Designing a minibinder against a DUF3850 domain-containing protein

Target sequence: MKFNCDLEKGDVIIFTYTNYKGRTLVRKAIIEGFFFGANEYHPEYQVFIKGYDLDKMSERTYAVKDIEEVKVVRKISKM

Starting binder: PPEAMLRLIQALLDSGDKKKVGEIDFLLFLIEEYMYDDLSPDQKRRFDRADRRLTPQIEEIMEAYLERKRRREARGRSSEDFYDDD

Predicted complex (target, then binder):
Amino acid sequence: MKFNCDLEKGDVIIFTYTNYKGRTLVRKAIIEGFFFGANEYHPEYQVFIKGYDLDKMSERTYAVKDIEEVKVVRKISKM
Amino acid sequence: PPEAMLRLIQALLDSGDKKKVGEIDFLLFLIEEYMYDDLSPDQKRRFDRADRRLTPQIEEIMEAYLERKRRREARGRSSEDFYDDD
């Protein structure tokens, strides 16, 4: 899945995410960055968002292919 | 119901509990996305005020996180939160 162009480091986003266990939840995070790669839970080379999850109050990594319905709740430019 | 949501938002902001910032932002998003045109002028004013109050709290949370991360890295420890297991 692809979001266009309006996501920036520092933005607060709300999105529907399906994790590696198959659980689908609405998540809220501050974007820390984007990277290409793979990890033990997502072995295919792909894009990830690294973010500070506001529900977990910790850093999390989200596979972009597993993200749906992204909304920018708060732009960094407005902060 | 926007009135109940605005009252909850105000109470959460007044509590000062930074663990509630995500919930506050979500409630504000829902009001703006689905209800804003139906808000009274007073409700719009309260929405706008709450929205402005939230921004510095988000900035504080991120700044505090980055400071903790820098301290961990200076001690040779790495972050362990690379995936969402919930």

Structures and outcomes here are all computed: a prediction, not an assay, decided how each variant fared.

1. For the E23L, F26Y, S79A and D84P variant, binding to the target probably weakened. It had no reliable pose, so only the parent's contacts offered clues. Binder S79 had hydrogen-bonded to target E59, and binder D84 had formed a salt bridge with target R27. Neither alanine nor proline can supply those side-chain interactions, though no single change could be blamed.

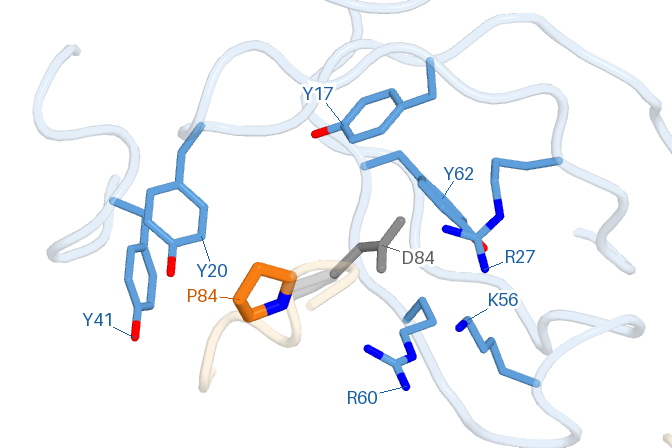
D84P near target R27, Y20 and K56, with the old side chain gray, the new one orange and target residues blue, as in all close-ups. Throughout, dashed lines are the polar contacts of just the one model drawn; the text counts only contacts that most of the models share.

2. With I58L and Y65H introduced in helix 3, predicted affinity rose sharply. H65 kept the tyrosine's hydrogen bonds to target E32 and E59 and still lay against Y52. L58 kept target R74 but exchanged V12, I30 and M79 for L54. Elsewhere, binder E59 gained contacts with target I76 and S77. The helix may have settled more comfortably, but the contacts did not clearly explain so large a gain. This variant became the parent.

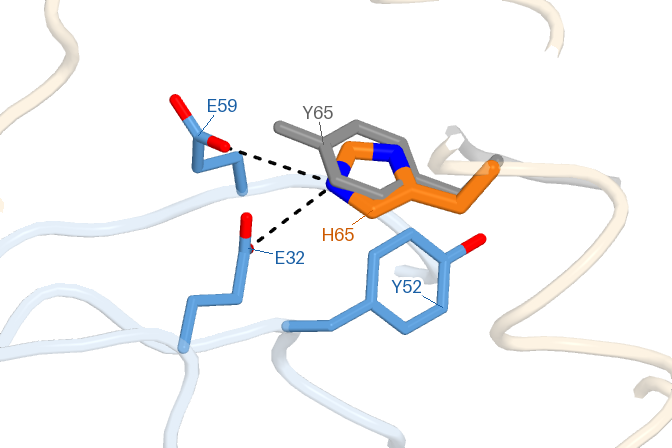
Y65H with target E32, Y52 and E59.

3. Against the new parent, the F29W, L54D, D84E and D86Q variant was predicted to bind far more weakly, and no dependable pose emerged. Binder F29 had rested on target I14, K71 and V73, and binder L54 against R74. Tryptophan may have crowded the first site, and aspartate offered little greasy surface at the second. D86Q also removed a charge that had paired with target R27 and K56.

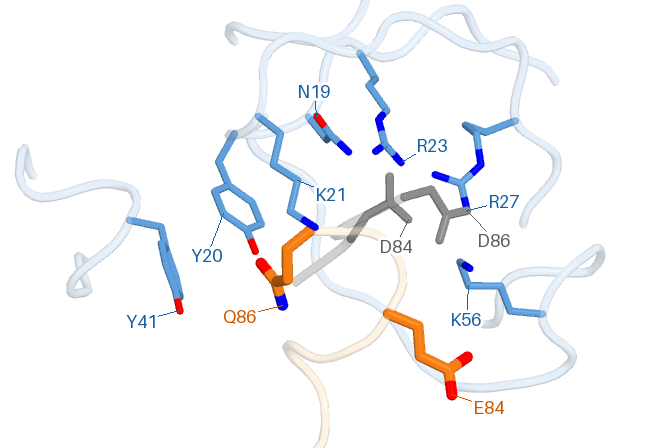
D86Q and D84E near target R23, R27 and K56, with the variant laid onto the parent's pose.

4. For the D51W and H65F variant, binding probably deteriorated greatly. The model could not place it with confidence. Both changes replaced polar partners in helix 3: D51 had formed a salt bridge with target R74, and H65 had hydrogen-bonded to target E32 and E59. Unlike histidine or tyrosine, phenylalanine has no side-chain donor, so it may have left those acids unsatisfied.

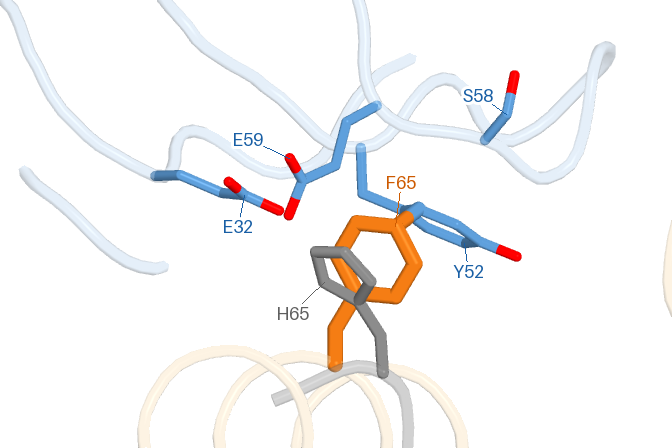
H65F with target E32, Y52 and E59.

5. With G22Y, L54E, H65Y and D84Y introduced, modelled affinity fell steeply, and the pose was uncertain. The starting binder had accommodated Y65, so suspicion fell more on the other changes. G22Y added a large ring where helix 2 just grazed target K28 and L54. L54E replaced the leucine lying against target R74, and D84Y removed the acid paired with target R27.

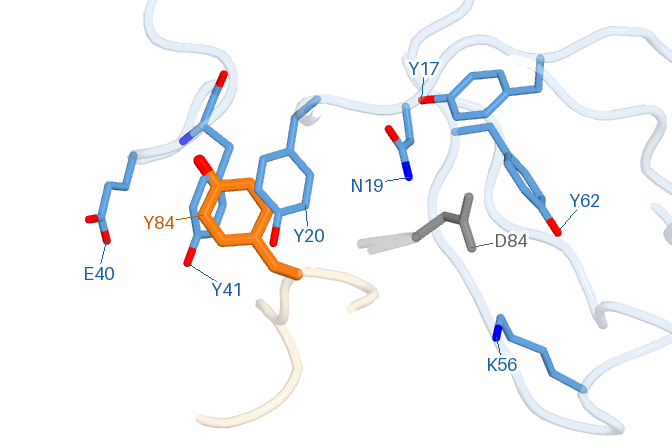
D84Y near target Y17, Y20 and Y41, with the variant laid onto the parent's pose.

6. The K19E, E33D, L58P and F82I variant was expected to bind much more weakly than the parent, and it found no convincing pose. Binder L58 had packed against target L54 and R74. Proline lacks the backbone NH a helix needs, making it a plausible culprit. However, the variant also shortened binder E33, which had paired with target K71, and removed the F82 ring from target R60.

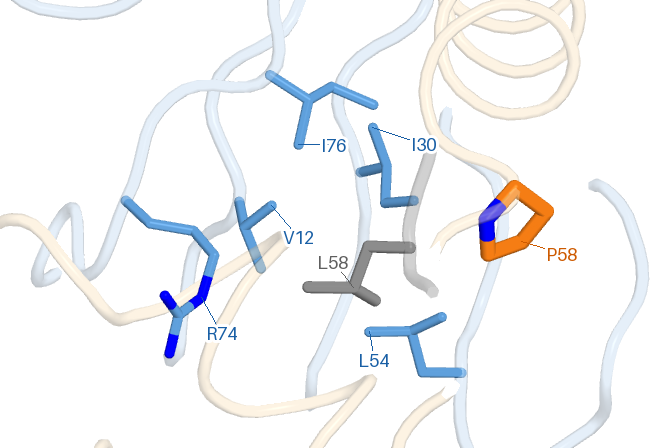
L58P near target V12, I30, L54 and R74, with the variant laid onto the parent's pose.

7. For the K69Y, F82M, Y83A and D85N variant, binding probably suffered badly. No trustworthy pose was available, but two losses looked likely. Binder K69 had formed salt bridges with target E32 and E59, which neutral tyrosine cannot do. In the binder's tail, Y83 had nestled among target N39, Y41, H42, F48 and T61, a space alanine could hardly fill.

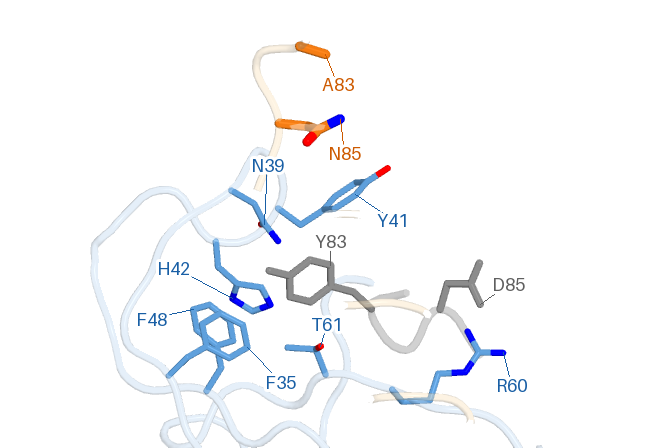
Y83A and D85N near target N39, Y41, H42 and F48, with the variant laid onto the parent's pose.

8. With E23Q, L54R, L58F and E59D introduced, predicted affinity dropped heavily, and the placement was again unreliable. Three changes fell close together on helix 3. L54R put a positive charge where leucine had touched target R74, and L58F added bulk beside it. E59D shortened the side chain that had reached target I76, S77 and K78. Repulsion, crowding or lost reach could each have contributed.

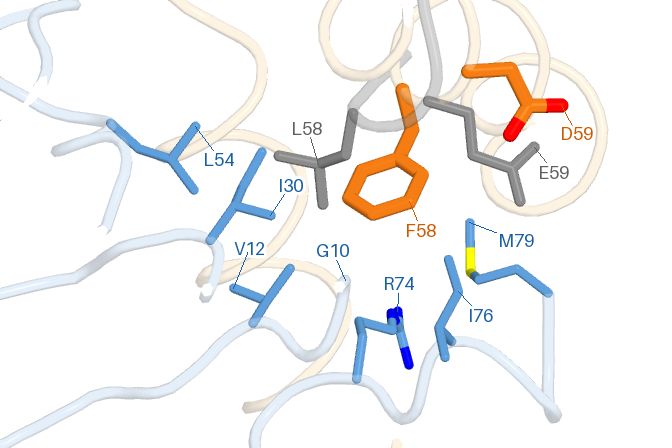
L58F and E59D with target V12, I30, R74 and I76.

9. Compared with the parent, the D51S, D81S, D84N and D85Q variant was predicted to bind more tightly. S51 gave up a salt bridge but still hydrogen-bonded to target R74. In the tail, S81 removed an acid that had sat close to target E59, plausibly easing repulsion. N84 traded a salt bridge with target R27 for hydrogen bonds to R60 and T61. Q85 left target Y20 and K21 to hydrogen-bond with N39 and lie against Y41 and T61. All four changes were carried forward, their separate contributions unknown.

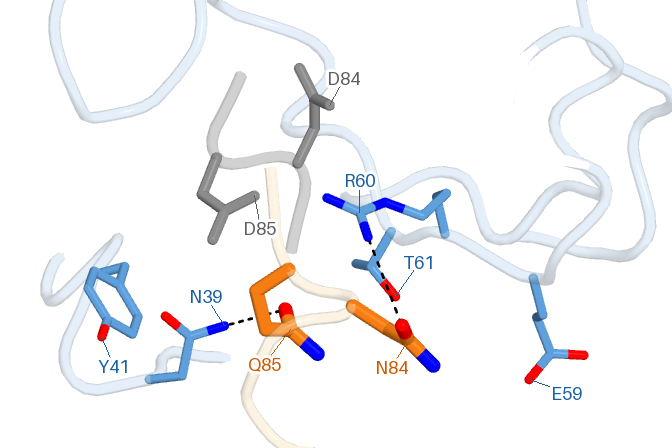
D84N and D85Q with target N39, Y41, R60 and T61, with the old binder laid onto the new pose.

10. For the D25V and I31V variant, binding probably improved. In helix 2, V25 exchanged the aspartate's salt bridge with target R74 for packing on I14, an exposed hydrophobic strand residue that suits a small branched side chain. Binder L58 also picked up contacts with target R74 and I76. Position 31 had no lasting contact before or after, so D25V was the likelier contributor, though it was not tested alone. This became the parent.

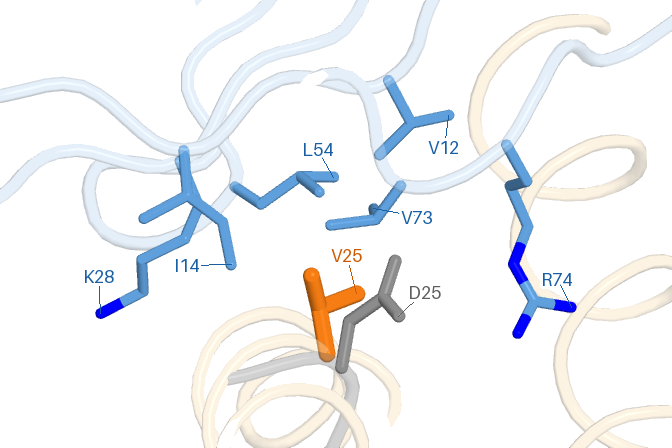
D25V with target V12, I14, V73 and R74.

11. With F26I, M62I, S81D and D86N introduced, computed affinity fell. I26 kept target I14 but no longer reached V26 or K28, and I62 lost target I76. D81 put an acid back beside target E59. Binder D86 had formed salt bridges with target R27 and R60 and sat against Y17 and Y62, whereas neutral N86 only brushed the surface. Both thinner packing and poorer charge matching may have mattered.

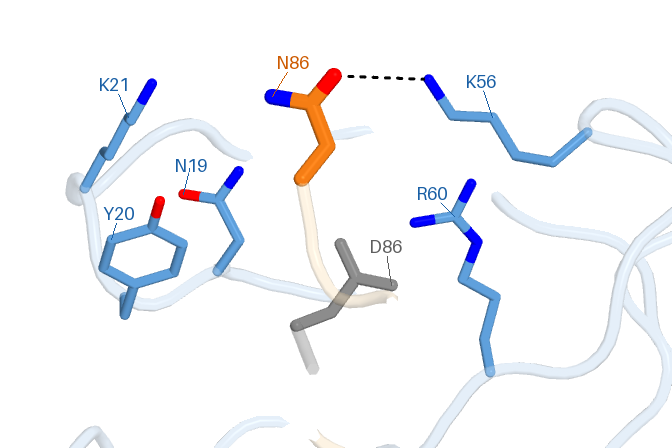
D86N with target N19, K56 and R60, with the old binder laid onto the new pose.

12. The L58P and E59Q variant was predicted to bind far more weakly than the parent. P58 still touched target V12, I30 and L54 but lost R74 and I76. Q59 left target I76, S77 and K78 for G10 and M79. Binder S51 and L54 also let go of target R74, consistent with proline distorting helix 3, although E59Q could have shared the blame.

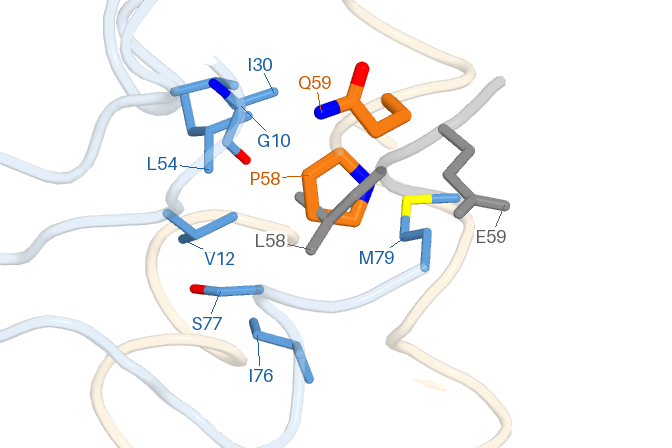
L58P and E59Q with target G10, V12, I30, L54 and M79.

13. For the F26P and E59R variant, binding probably declined severely. Proline in helix 2 kept only target K28, losing the phenylalanine's contacts with I14 and V26. R59 scarcely reached target I76, and its charge was a poor match for nearby K78. Binder S51, L54 and T55 all lost contacts with target R74, suggesting that the disturbance spread along helix 3.

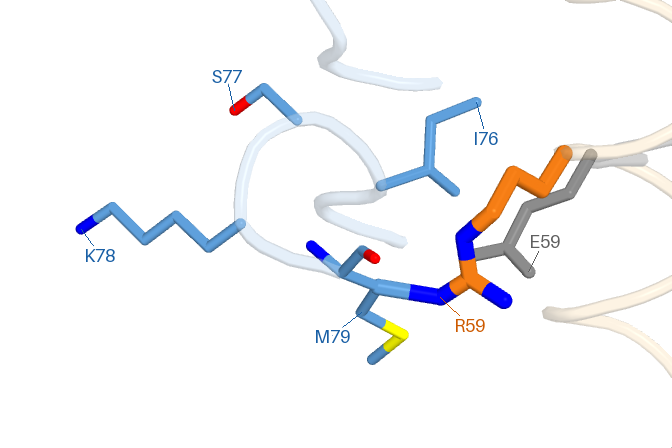
E59R with target I76, S77, K78 and M79.

14. With K18L, E23M, R68D and D86N introduced, predicted affinity decreased. The first three positions had only skimmed the target. N86, however, made no lasting contact where aspartate had paired with target R27 and R60, and binder N84 lost its backbone hydrogen bond to target T61. The same two losses had appeared in variant 11, suggesting that the terminal aspartate helped hold the tail down.

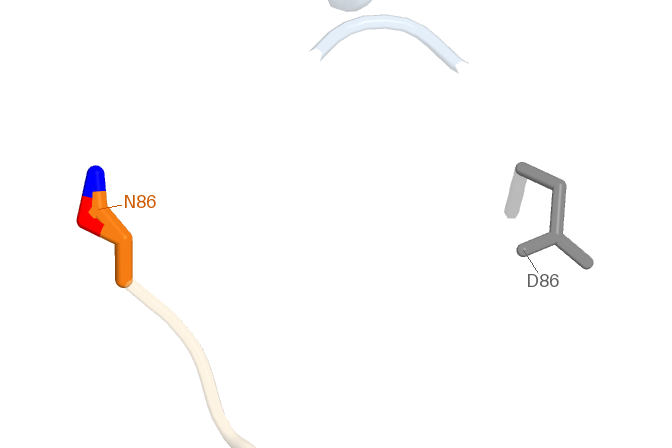
D86N, with the old binder laid onto the new pose and no target residue close enough to draw.

15. Set against the parent, the K19R, F29Y, T55I and E59R variant was expected to bind more weakly. Y29 kept the phenylalanine's partners, and position 19 stayed peripheral. I55 packed on target R74 and M79 but could not make threonine's hydrogen bond to R74. R59 found the backbone of target I76 and M79 in place of the contacts with S77 and K78. Binder S51, L54 and L58 each lost a contact with target R74, which may have outweighed those gains.

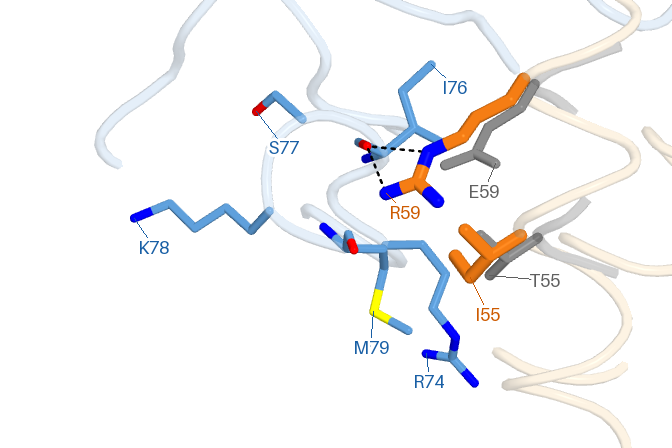
E59R and T55I with target R74, I76, S77, K78 and M79.

16. For the F29A and Q85N variant, binding probably stayed about the same. A29 only grazed target I14, K71 and V73, where the ring had packed. The shorter N85 kept target Y41 but lost N39 and T61. The contacts did not explain why this cost so little, but neither original side chain seemed essential. The parent was retained.

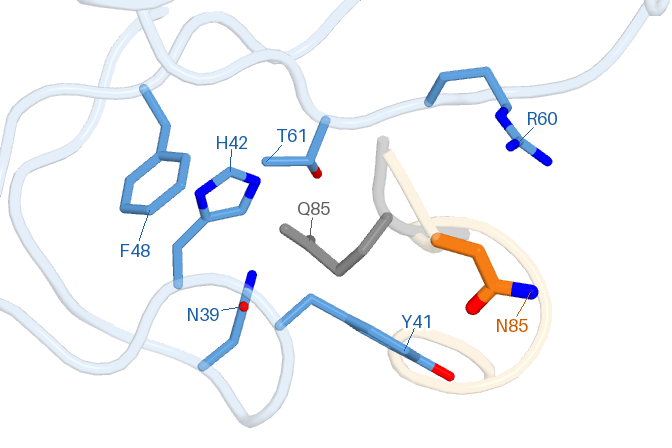
Q85N with target N39, Y41 and T61.

The best design was variant 10, which carried D25V, I31V, D51S, I58L, Y65H, D81S, D84N and D85Q. It had a confidently modelled interface and was predicted to bind far more tightly than the starting binder.

Final binder: PPEAMLRLIQALLDSGDKKKVGEIVFLLFLVEEYMYDDLSPDQKRRFDRASRRLTPQLEEIMEAHLERKRRREARGRSSESFYNQD

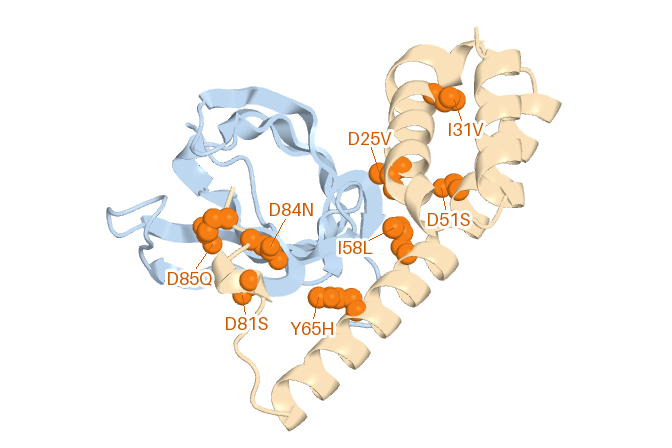
The whole final complex, with the target pale blue, the binder pale orange and the side chains that differ from the start as orange spheres.

For this target, the predictions favored hydrophobic side chains laid across its strands. Binder V25 and F26 covered target I14, while L58, I61 and M62 covered the patch formed by target V12, I30, Y52, M57 and I76. Binder F29 touched the target too but appeared dispensable.

Around that packing, they favored well-matched polar groups. Target R74 took hydrogen bonds from binder S51 and T55, with L54 alongside, and needed no acid at binder position 25 or 51. Binder E59 suited target S77 and K78, while H65 and K69 supplied a donor and a positive charge to target E32 and E59. In the tail, the preferred pattern was neutral residues at 81, 84 and 85, with an aspartate at 86 for target R27 and R60.

The predictions argued against proline in the contacting helices, charged replacements for binder L54, arginine at 59, a ring without a donor at 65, and an acid at 81 beside target E59. Because every variant combined changes, these preferences remain inferences about individual positions.